Client: The target is a bacterial GYD domain-containing protein.

Target sequence: MANYVVLMKMTPEGAKNLKDAPKRLAKYNEILAAEGAKITAAYATLGQYDFVAVIEGPEDFAKVAKCSAAISMLGALSTQTMPAMPVTDFFKVVAEI

Starting antibody Fv: VH: EVKLDETGGGLVQPGRPMKLSCVASGFLAFLYYNNWVRQSPEKGLEWVAQIDHIGDDGETYYSDSVKGRFTISRDDSKSSVYLQMNNLRAEDMGIYYCTSENSYPAYWGQGTLVTVSA VL: DVVMTQTPLSLPVSLGDQASISCRSSQSLLDDKGDNALHWYLQKPGQSPKLLIYKATNRASGVPDRFSGSGSGTDFTLKISRVEAEDLGVYFCSQYLQLPYTFGGGTKLEIK

The predicted pose of the binder on its target:
Amino acid sequence: MANYVVLMKMTPEGAKNLKDAPKRLAKYNEILAAEGAKITAAYATLGQYDFVAVIEGPEDFAKVAKCSAAISMLGALSTQTMPAMPVTDFFKVVAEI
Amino acid sequence: EVKLDETGGGLVQPGRPMKLSCVASGFLAFLYYNNWVRQSPEKGLEWVAQIDHIGDDGETYYSDSVKGRFTISRDDSKSSVYLQMNNLRAEDMGIYYCTSENSYPAYWGQGTLVTVSA
Amino acid sequence: DVVMTQTPLSLPVSLGDQASISCRSSQSLLDDKGDNALHWYLQKPGQSPKLLIYKATNRASGVPDRFSGSGSGTDFTLKISRVEAEDLGVYFCSQYLQLPYTFGGGTKLEIK
Repeated sequence: MANYVVLMKMTPEGAKNLKDAPKRLAKYNEILAAEGAKITAAYATLGQYDFVAVIEGPEDFAKVAKCSAAISMLGALSTQTMPAMPVTDFFKVVAEI
Repeated sequence: EVKLDETGGGLVQPGRPMKLSCVASGFLAFLYYNNWVRQSPEKGLEWVAQIDHIGDDGETYYSDSVKGRFTISRDDSKSSVYLQMNNLRAEDMGIYYCTSENSYPAYWGQGTLVTVSA
Repeated sequence: DVVMTQTPLSLPVSLGDQASISCRSSQSLLDDKGDNALHWYLQKPGQSPKLLIYKATNRASGVPDRFSGSGSGTDFTLKISRVEAEDLGVYFCSQYLQLPYTFGGGTKLEIK
């Protein structure tokens, strides 16, 4: 299992129908769960991005790509997915150098 | 790590109220159906109440045995689910589990014991 | 309400035996996606139920491959190919097709 930080921007379609966002988020959760992933934190943000989520999911790139593609095909979000780790795990990695 | 932690159980007299709390960590509980399920020797496992995920406006549902007496609620900022139990009866006795599910996964807490005794 | 009938109520075994547990629902558990809305749980002494099998046939994460679920519609079976000591406890089936969610009465898997 690995962590991912996902930065999201609304597409014009997503912004126009923003009142649907709770239903869309529930659908995204279903898509992620089908591949063994779960959302562990989510925020609406102001600035360059509109939402940020932290996701725990499989390391299998095909599964990550499948989730990213399926969510993008729903048309409301443009996403950037960054593999991540807890900062304390990163400190352990550094300690081994 | 996913965890559901129930608290608030204990001994209560018939007719009195009690409130159970469940704190979720490691996932966002409002994205799941959140339930209370109880277990007793007489009836086994028995679903009690549900609050829907945020996509279905958090609608609430109750078993017939508790309708009008119990209220399920959720505080999303605290990742918490509650069960307010009013007018408790002997038949409400048992271990109460908090669950979070959406077909799969299905998470269960460790349970909190409710004892109803005069 | 959907009635869940589970047999046997008690299943004595020797370690290494195959075990088979039956669950029958009073109505079909197939949903509109073609999935069976049935779970299997194991409750070990002093613990809460743990999910073993979801959607009738899929092993939950971390569940050994000696556990298998089969069946569809109204008739479902949980099989354990070689029983180990850690498998002892009470097994429940559960439907989540409709509220109220309902559970089988349990099958106690125990040593002969």

Consultant: None of these binders has been made or assayed, so every structure and binding effect is a prediction.

Client: Numbering runs sequentially along each chain, with H: for heavy, L: for light and no prefix for the target. What do H:L31->R, H:Y32->S and H:P105->L do?

Consultant: Predicted affinity falls sharply. In CDR-H1, H:L31 originally rests against L25, N29 and I39, while H:Y32 and CDR-H3's H:P105 only graze the target. The variant has no reliable placement. A charge probably suits the leucine's largely hydrophobic site poorly, though any of the replacements could contribute.

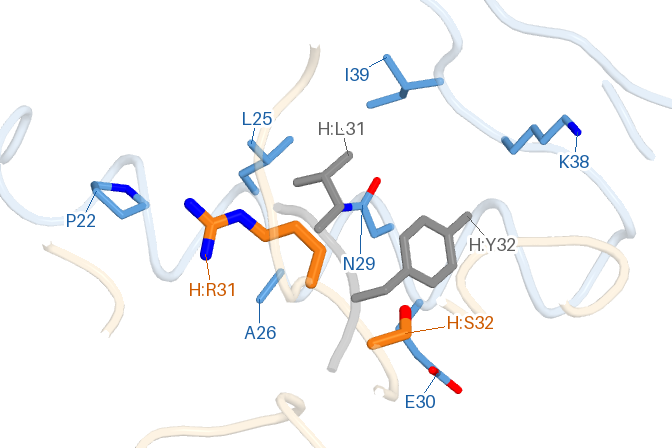
H:L31->R and H:Y32->S near L25, N29 and I39, with old side chains gray, new ones orange and target residues blue. Dashes in these pictures mark polar contacts in a single prediction; the description keeps to bonds found in a majority of the models.

Client: What about H:H53->R, L:L30->V and L:D31->N?

Consultant: Predicted binding is improved, making this the incumbent. In CDR-H2, the histidine only brushed A26; arginine lies against it and forms a salt bridge with E30. That may explain the gain, despite a lost backbone hydrogen bond from H:L31 to N29. Neither CDR-L1 position makes steady contact before or after.

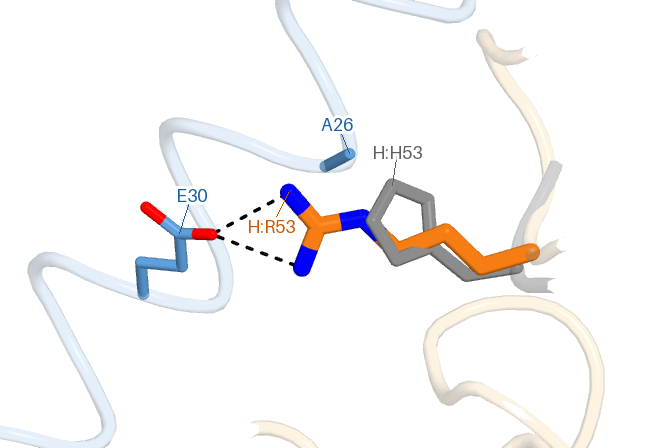
H:H53->R with A26 and E30.

Client: How do H:L28->D, H:L31->Y and H:Y32->I fare?

Consultant: They are predicted to be severely damaging. H:L28, also in CDR-H1, normally covers the target strand at I39, T40 and A41. With a charge there and a bulky ring replacing H:L31, both leucine contacts are disturbed, which may be why no dependable complex emerges.

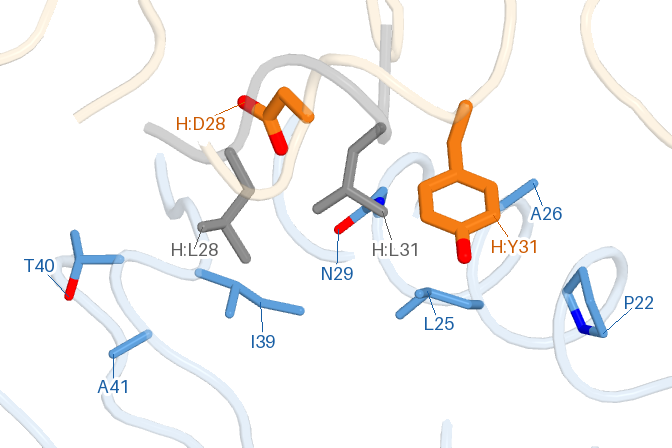
H:L31->Y and H:L28->D near L25, N29, I39, T40 and A41.

Client: And H:L28->I with H:N102->W?

Consultant: The pair underperforms badly in silico. Isoleucine keeps the leucine's partners, I39, T40 and A41. In CDR-H3, tryptophan leans on A33, where asparagine had skimmed N29, and the H:L31 hydrogen bond returns. These contacts don't explain the loss.

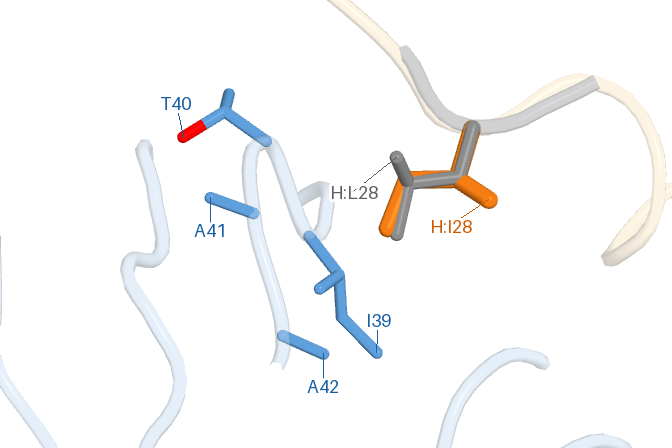
H:L28->I beside I39, T40, A41 and A42.

Client: The next round has H:R53->N and H:P105->E.

Consultant: Predicted affinity rises, and both are carried forward. Asparagine gives up the E30 salt bridge and only grazes A26, while glutamate settles against A33 more fully than proline did. Elsewhere, H:Y32 meets N29, H:N102 meets E30, and H:G55 makes a backbone hydrogen bond to K23. The loops may simply sit better, so the salt bridge appears dispensable.

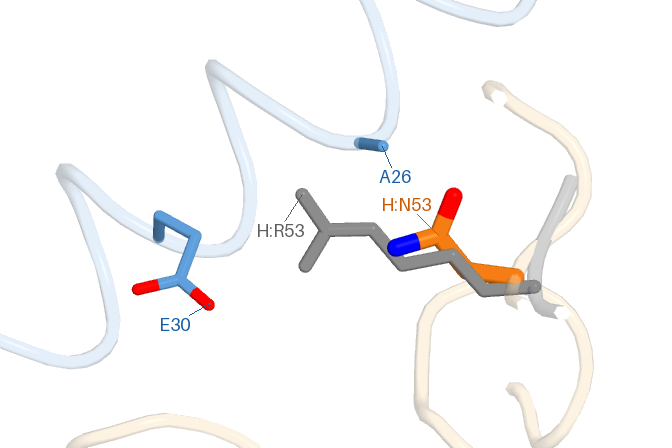
H:R53->N with A26 and E30.

Client: What happens with H:L31->N, H:Y32->R and H:N102->D?

Consultant: Predicted binding is greatly reduced. The original residues touch L25, N29, I39 and E30 between them, but the variant cannot be placed with confidence. Asparagine offers less hydrophobic surface than leucine, and aspartate could repel E30; either might contribute.

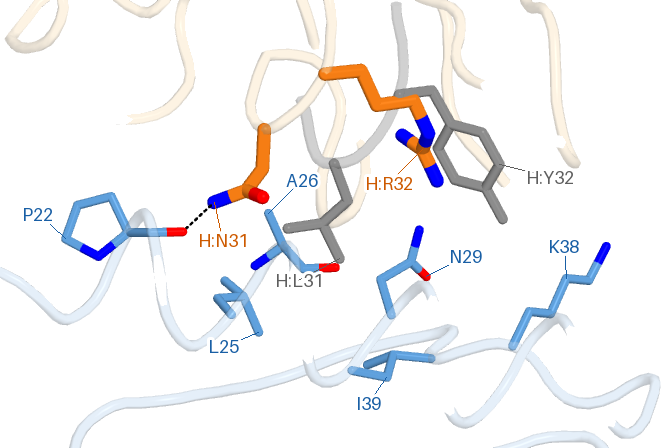
H:L31->N and H:Y32->R near L25, N29, K38 and I39.

Client: How about H:F30->Y, H:G58->S, L:A56->G and L:Y96->L?

Consultant: This set outperforms the incumbent in silico and takes its place. The CDR-H1 tyrosine keeps phenylalanine's light touch on L25 and also brushes A42. The other positions, in CDR-H2, CDR-L2 and CDR-L3, have no steady target contact. Meanwhile, H:S103 in CDR-H3 gains backbone and side-chain hydrogen bonds to E30. Its hydroxyl suits a carboxylate, so the benefit may be indirect, but no single replacement can be credited.

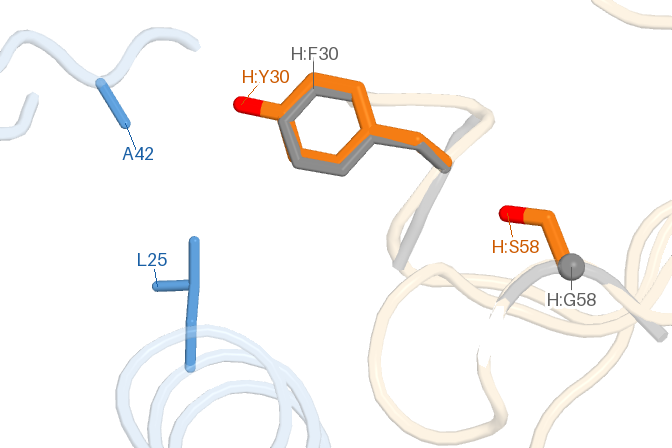
H:F30->Y and H:G58->S, shown with L25 and A42.

Client: What comes of H:L28->E, H:L31->I, H:G55->L and H:Y107->F?

Consultant: Predicted affinity drops steeply, and no trustworthy pose remains. Glutamate brings charge to the I39 patch, isoleucine reshapes the contact with L25, and leucine may strain the backbone where H:G55 bonds to K23. H:Y107 in CDR-H3 only skimmed K38. These effects cannot be separated.

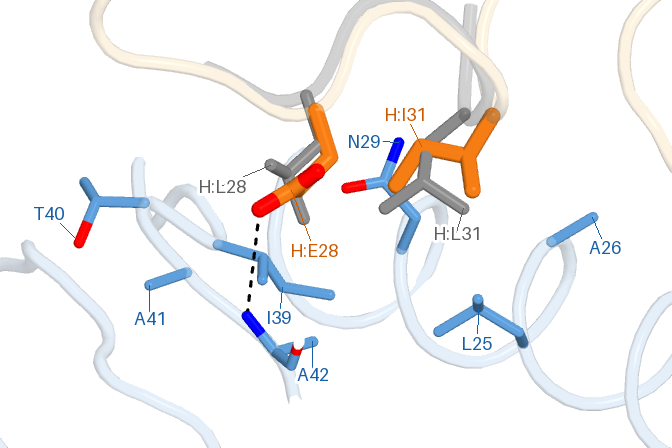
H:L28->E and H:L31->I near L25, N29, I39, T40 and A41.

Client: And H:L28->G with H:S103->P?

Consultant: That is predicted to be highly damaging, and the binder shifts. Glycine leaves the strand and just grazes N29. Proline touches E30 but lacks serine's hydrogen-bond donors. H:F27 moves onto I39 and A41 and bonds to N29 through the backbone, apparently too little compensation as H:L31 loses L25 and I39, and the framework's H:V2 loses K38.

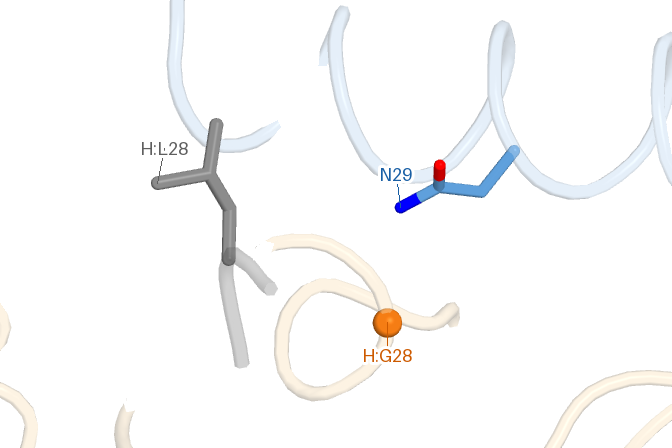
H:L28->G near N29, with the old binder laid onto the new pose.

Client: What about H:F27->T, H:D56->F and H:Y104->T?

Consultant: Predicted binding is much reduced, with no credible placement. H:Y104 in CDR-H3 had covered A33 and A34, small helix residues that plausibly welcome a broad ring more than a short threonine. The other contacts at stake are faint: H:F27 with K38 and I39, and H:D56 with K23.

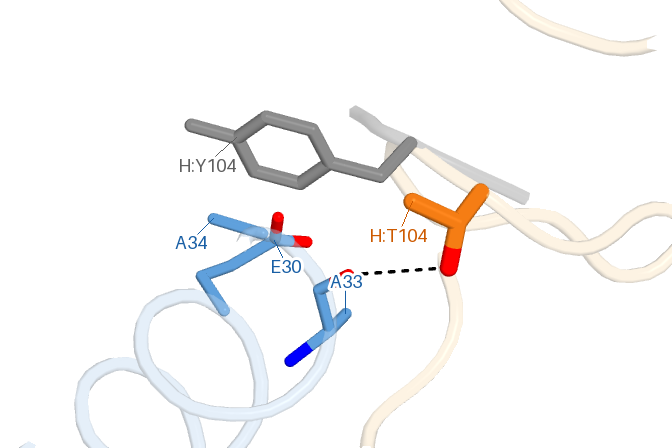
H:Y104->T near E30, A33 and A34.

Client: How does a round of H:Y30->F, H:D56->W, H:S103->M and H:Y107->D go?

Consultant: It underperforms in silico. Methionine loses serine's hydrogen bonds to E30, and H:N102 parts from E30 too, a likely source of the loss. Phenylalanine no longer reaches A42, tryptophan drops the light K23 contact, and aspartate merely grazes K38, as tyrosine did.

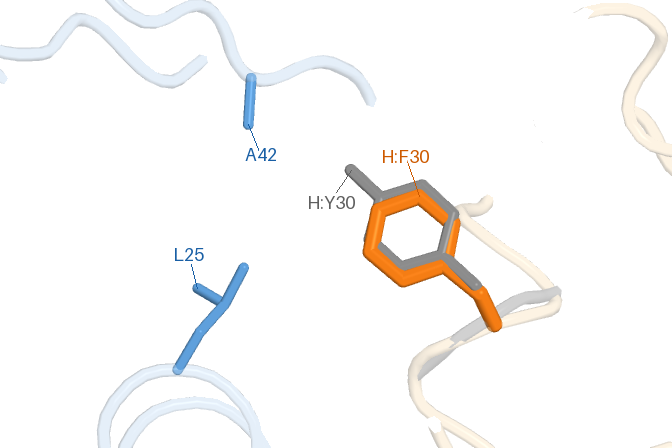
H:Y30->F with L25 and A42.

Client: And H:N53->F with H:N102->K?

Consultant: Predicted affinity falls. Phenylalanine sits more fully on A26, and lysine adds a salt bridge to the existing E30 contact. However, the backbone hydrogen bonds of H:G55 to K23 and H:S103 to E30 disappear, as does H:E105's contact with A33. The larger side chains may gain locally by unseating their neighbors.

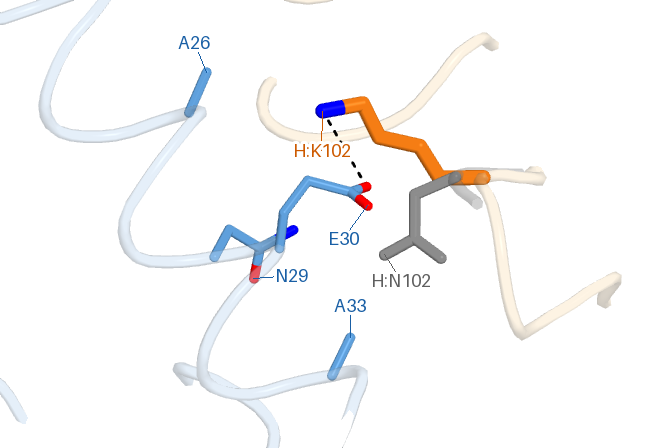
H:N102->K among A26, N29, E30 and A33.

Client: What do H:Y30->E and H:E105->M give?

Consultant: Predicted binding is sharply reduced, and the pose becomes uncertain. Tyrosine had brushed L25 and A42, nonpolar neighbors that offer glutamate no charge partner. Methionine replaces the glutamate lying against A33. These modest contacts don't settle why the loss is so large.

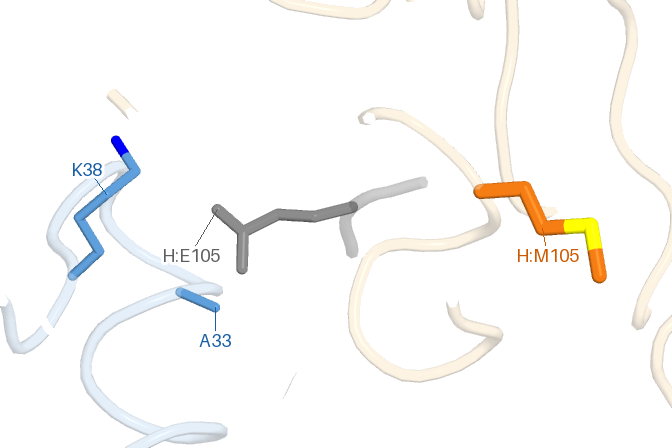
H:E105->M near A33 and K38, with the variant laid onto the earlier design's pose.

Client: How about H:F27->V, H:Y32->N and H:E105->W?

Consultant: Together they are predicted to be very damaging, leaving no convincing complex. H:F27 only skimmed K38 and I39, and H:Y32 skimmed N29 and K38, so their rings may matter more for supporting CDR-H1. Tryptophan could also crowd the A33 contact.

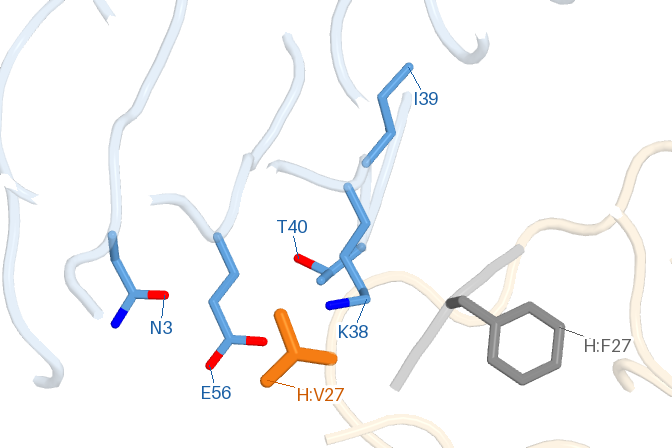
H:F27->V near K38, I39 and T40, with the variant laid onto the earlier design's pose.

Client: And H:L28->F, H:Y30->F, H:N53->Y and H:E105->D?

Consultant: The variant underperforms by a wide margin in silico. H:F28 keeps I39 and A41 but trades T40 for A42, while H:F30 loses A42. H:Y53 presses on A26, and the shorter H:D105 hardly reaches A33. H:L31 exchanges I39 for A26, and H:G55 loses its bond to K23, suggesting that added bulk displaces the loops.

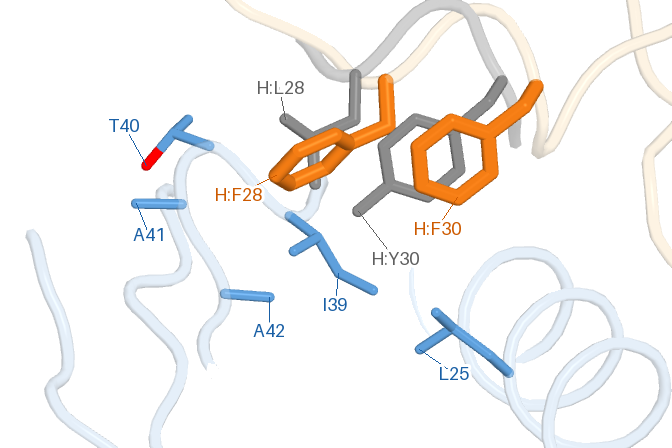
H:L28->F and H:Y30->F with L25, I39, T40, A41 and A42.

Client: Which design is best overall?

Consultant: The incumbent from round seven, whose predicted binding is greatly improved over the start, with a confidently modelled interface. Its net replacements are H:F30->Y, H:H53->N, H:G58->S, H:P105->E, L:L30->V, L:D31->N, L:A56->G and L:Y96->L.

Final sequence: VH: EVKLDETGGGLVQPGRPMKLSCVASGFLAYLYYNNWVRQSPEKGLEWVAQIDNIGDDSETYYSDSVKGRFTISRDDSKSSVYLQMNNLRAEDMGIYYCTSENSYEAYWGQGTLVTVSA VL: DVVMTQTPLSLPVSLGDQASISCRSSQSLVNDKGDNALHWYLQKPGQSPKLLIYKGTNRASGVPDRFSGSGSGTDFTLKISRVEAEDLGVYFCSQLLQLPYTFGGGTKLEIK

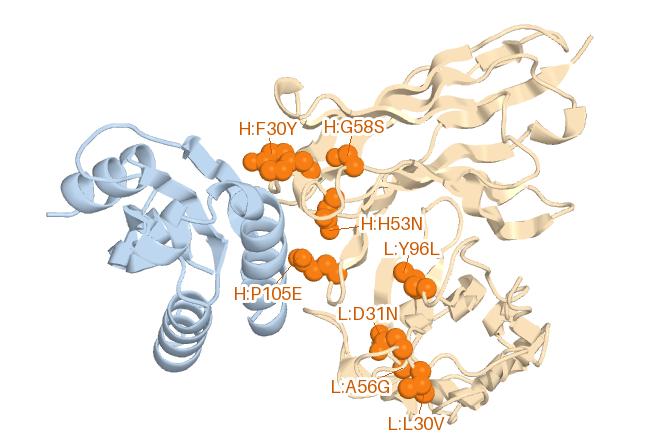
The whole final complex, with the target pale blue, the binder pale orange and side chains that differ from the start as orange spheres.

Client: So what does this target want from a binder?

Consultant: The predictions favor a heavy-chain grip across a helix and a strand. Leucines suit the hydrophobic center, with H:L28 on I39, T40 and A41, and H:L31 on L25, N29 and I39. Every round that changed either fared far worse, though always alongside other replacements.

Along the helix, they favor hydrophobic H:I54 against P22, flexible H:G55 bonding to K23, and small polar H:N102 and H:S103 at E30. Aromatic H:Y104 covers A33 and A34, with H:E105 also against A33. At the strand, H:V2 rests against K38.

They argue against charging, shrinking or reshaping the leucines, removing the rings around them, or losing H:S103's hydrogen bonds. Bulky aromatics at H:53 and H:102 also appear only in designs with weaker predicted binding. A new salt bridge or a larger contact is not enough if the surrounding backbone hydrogen bonds are lost.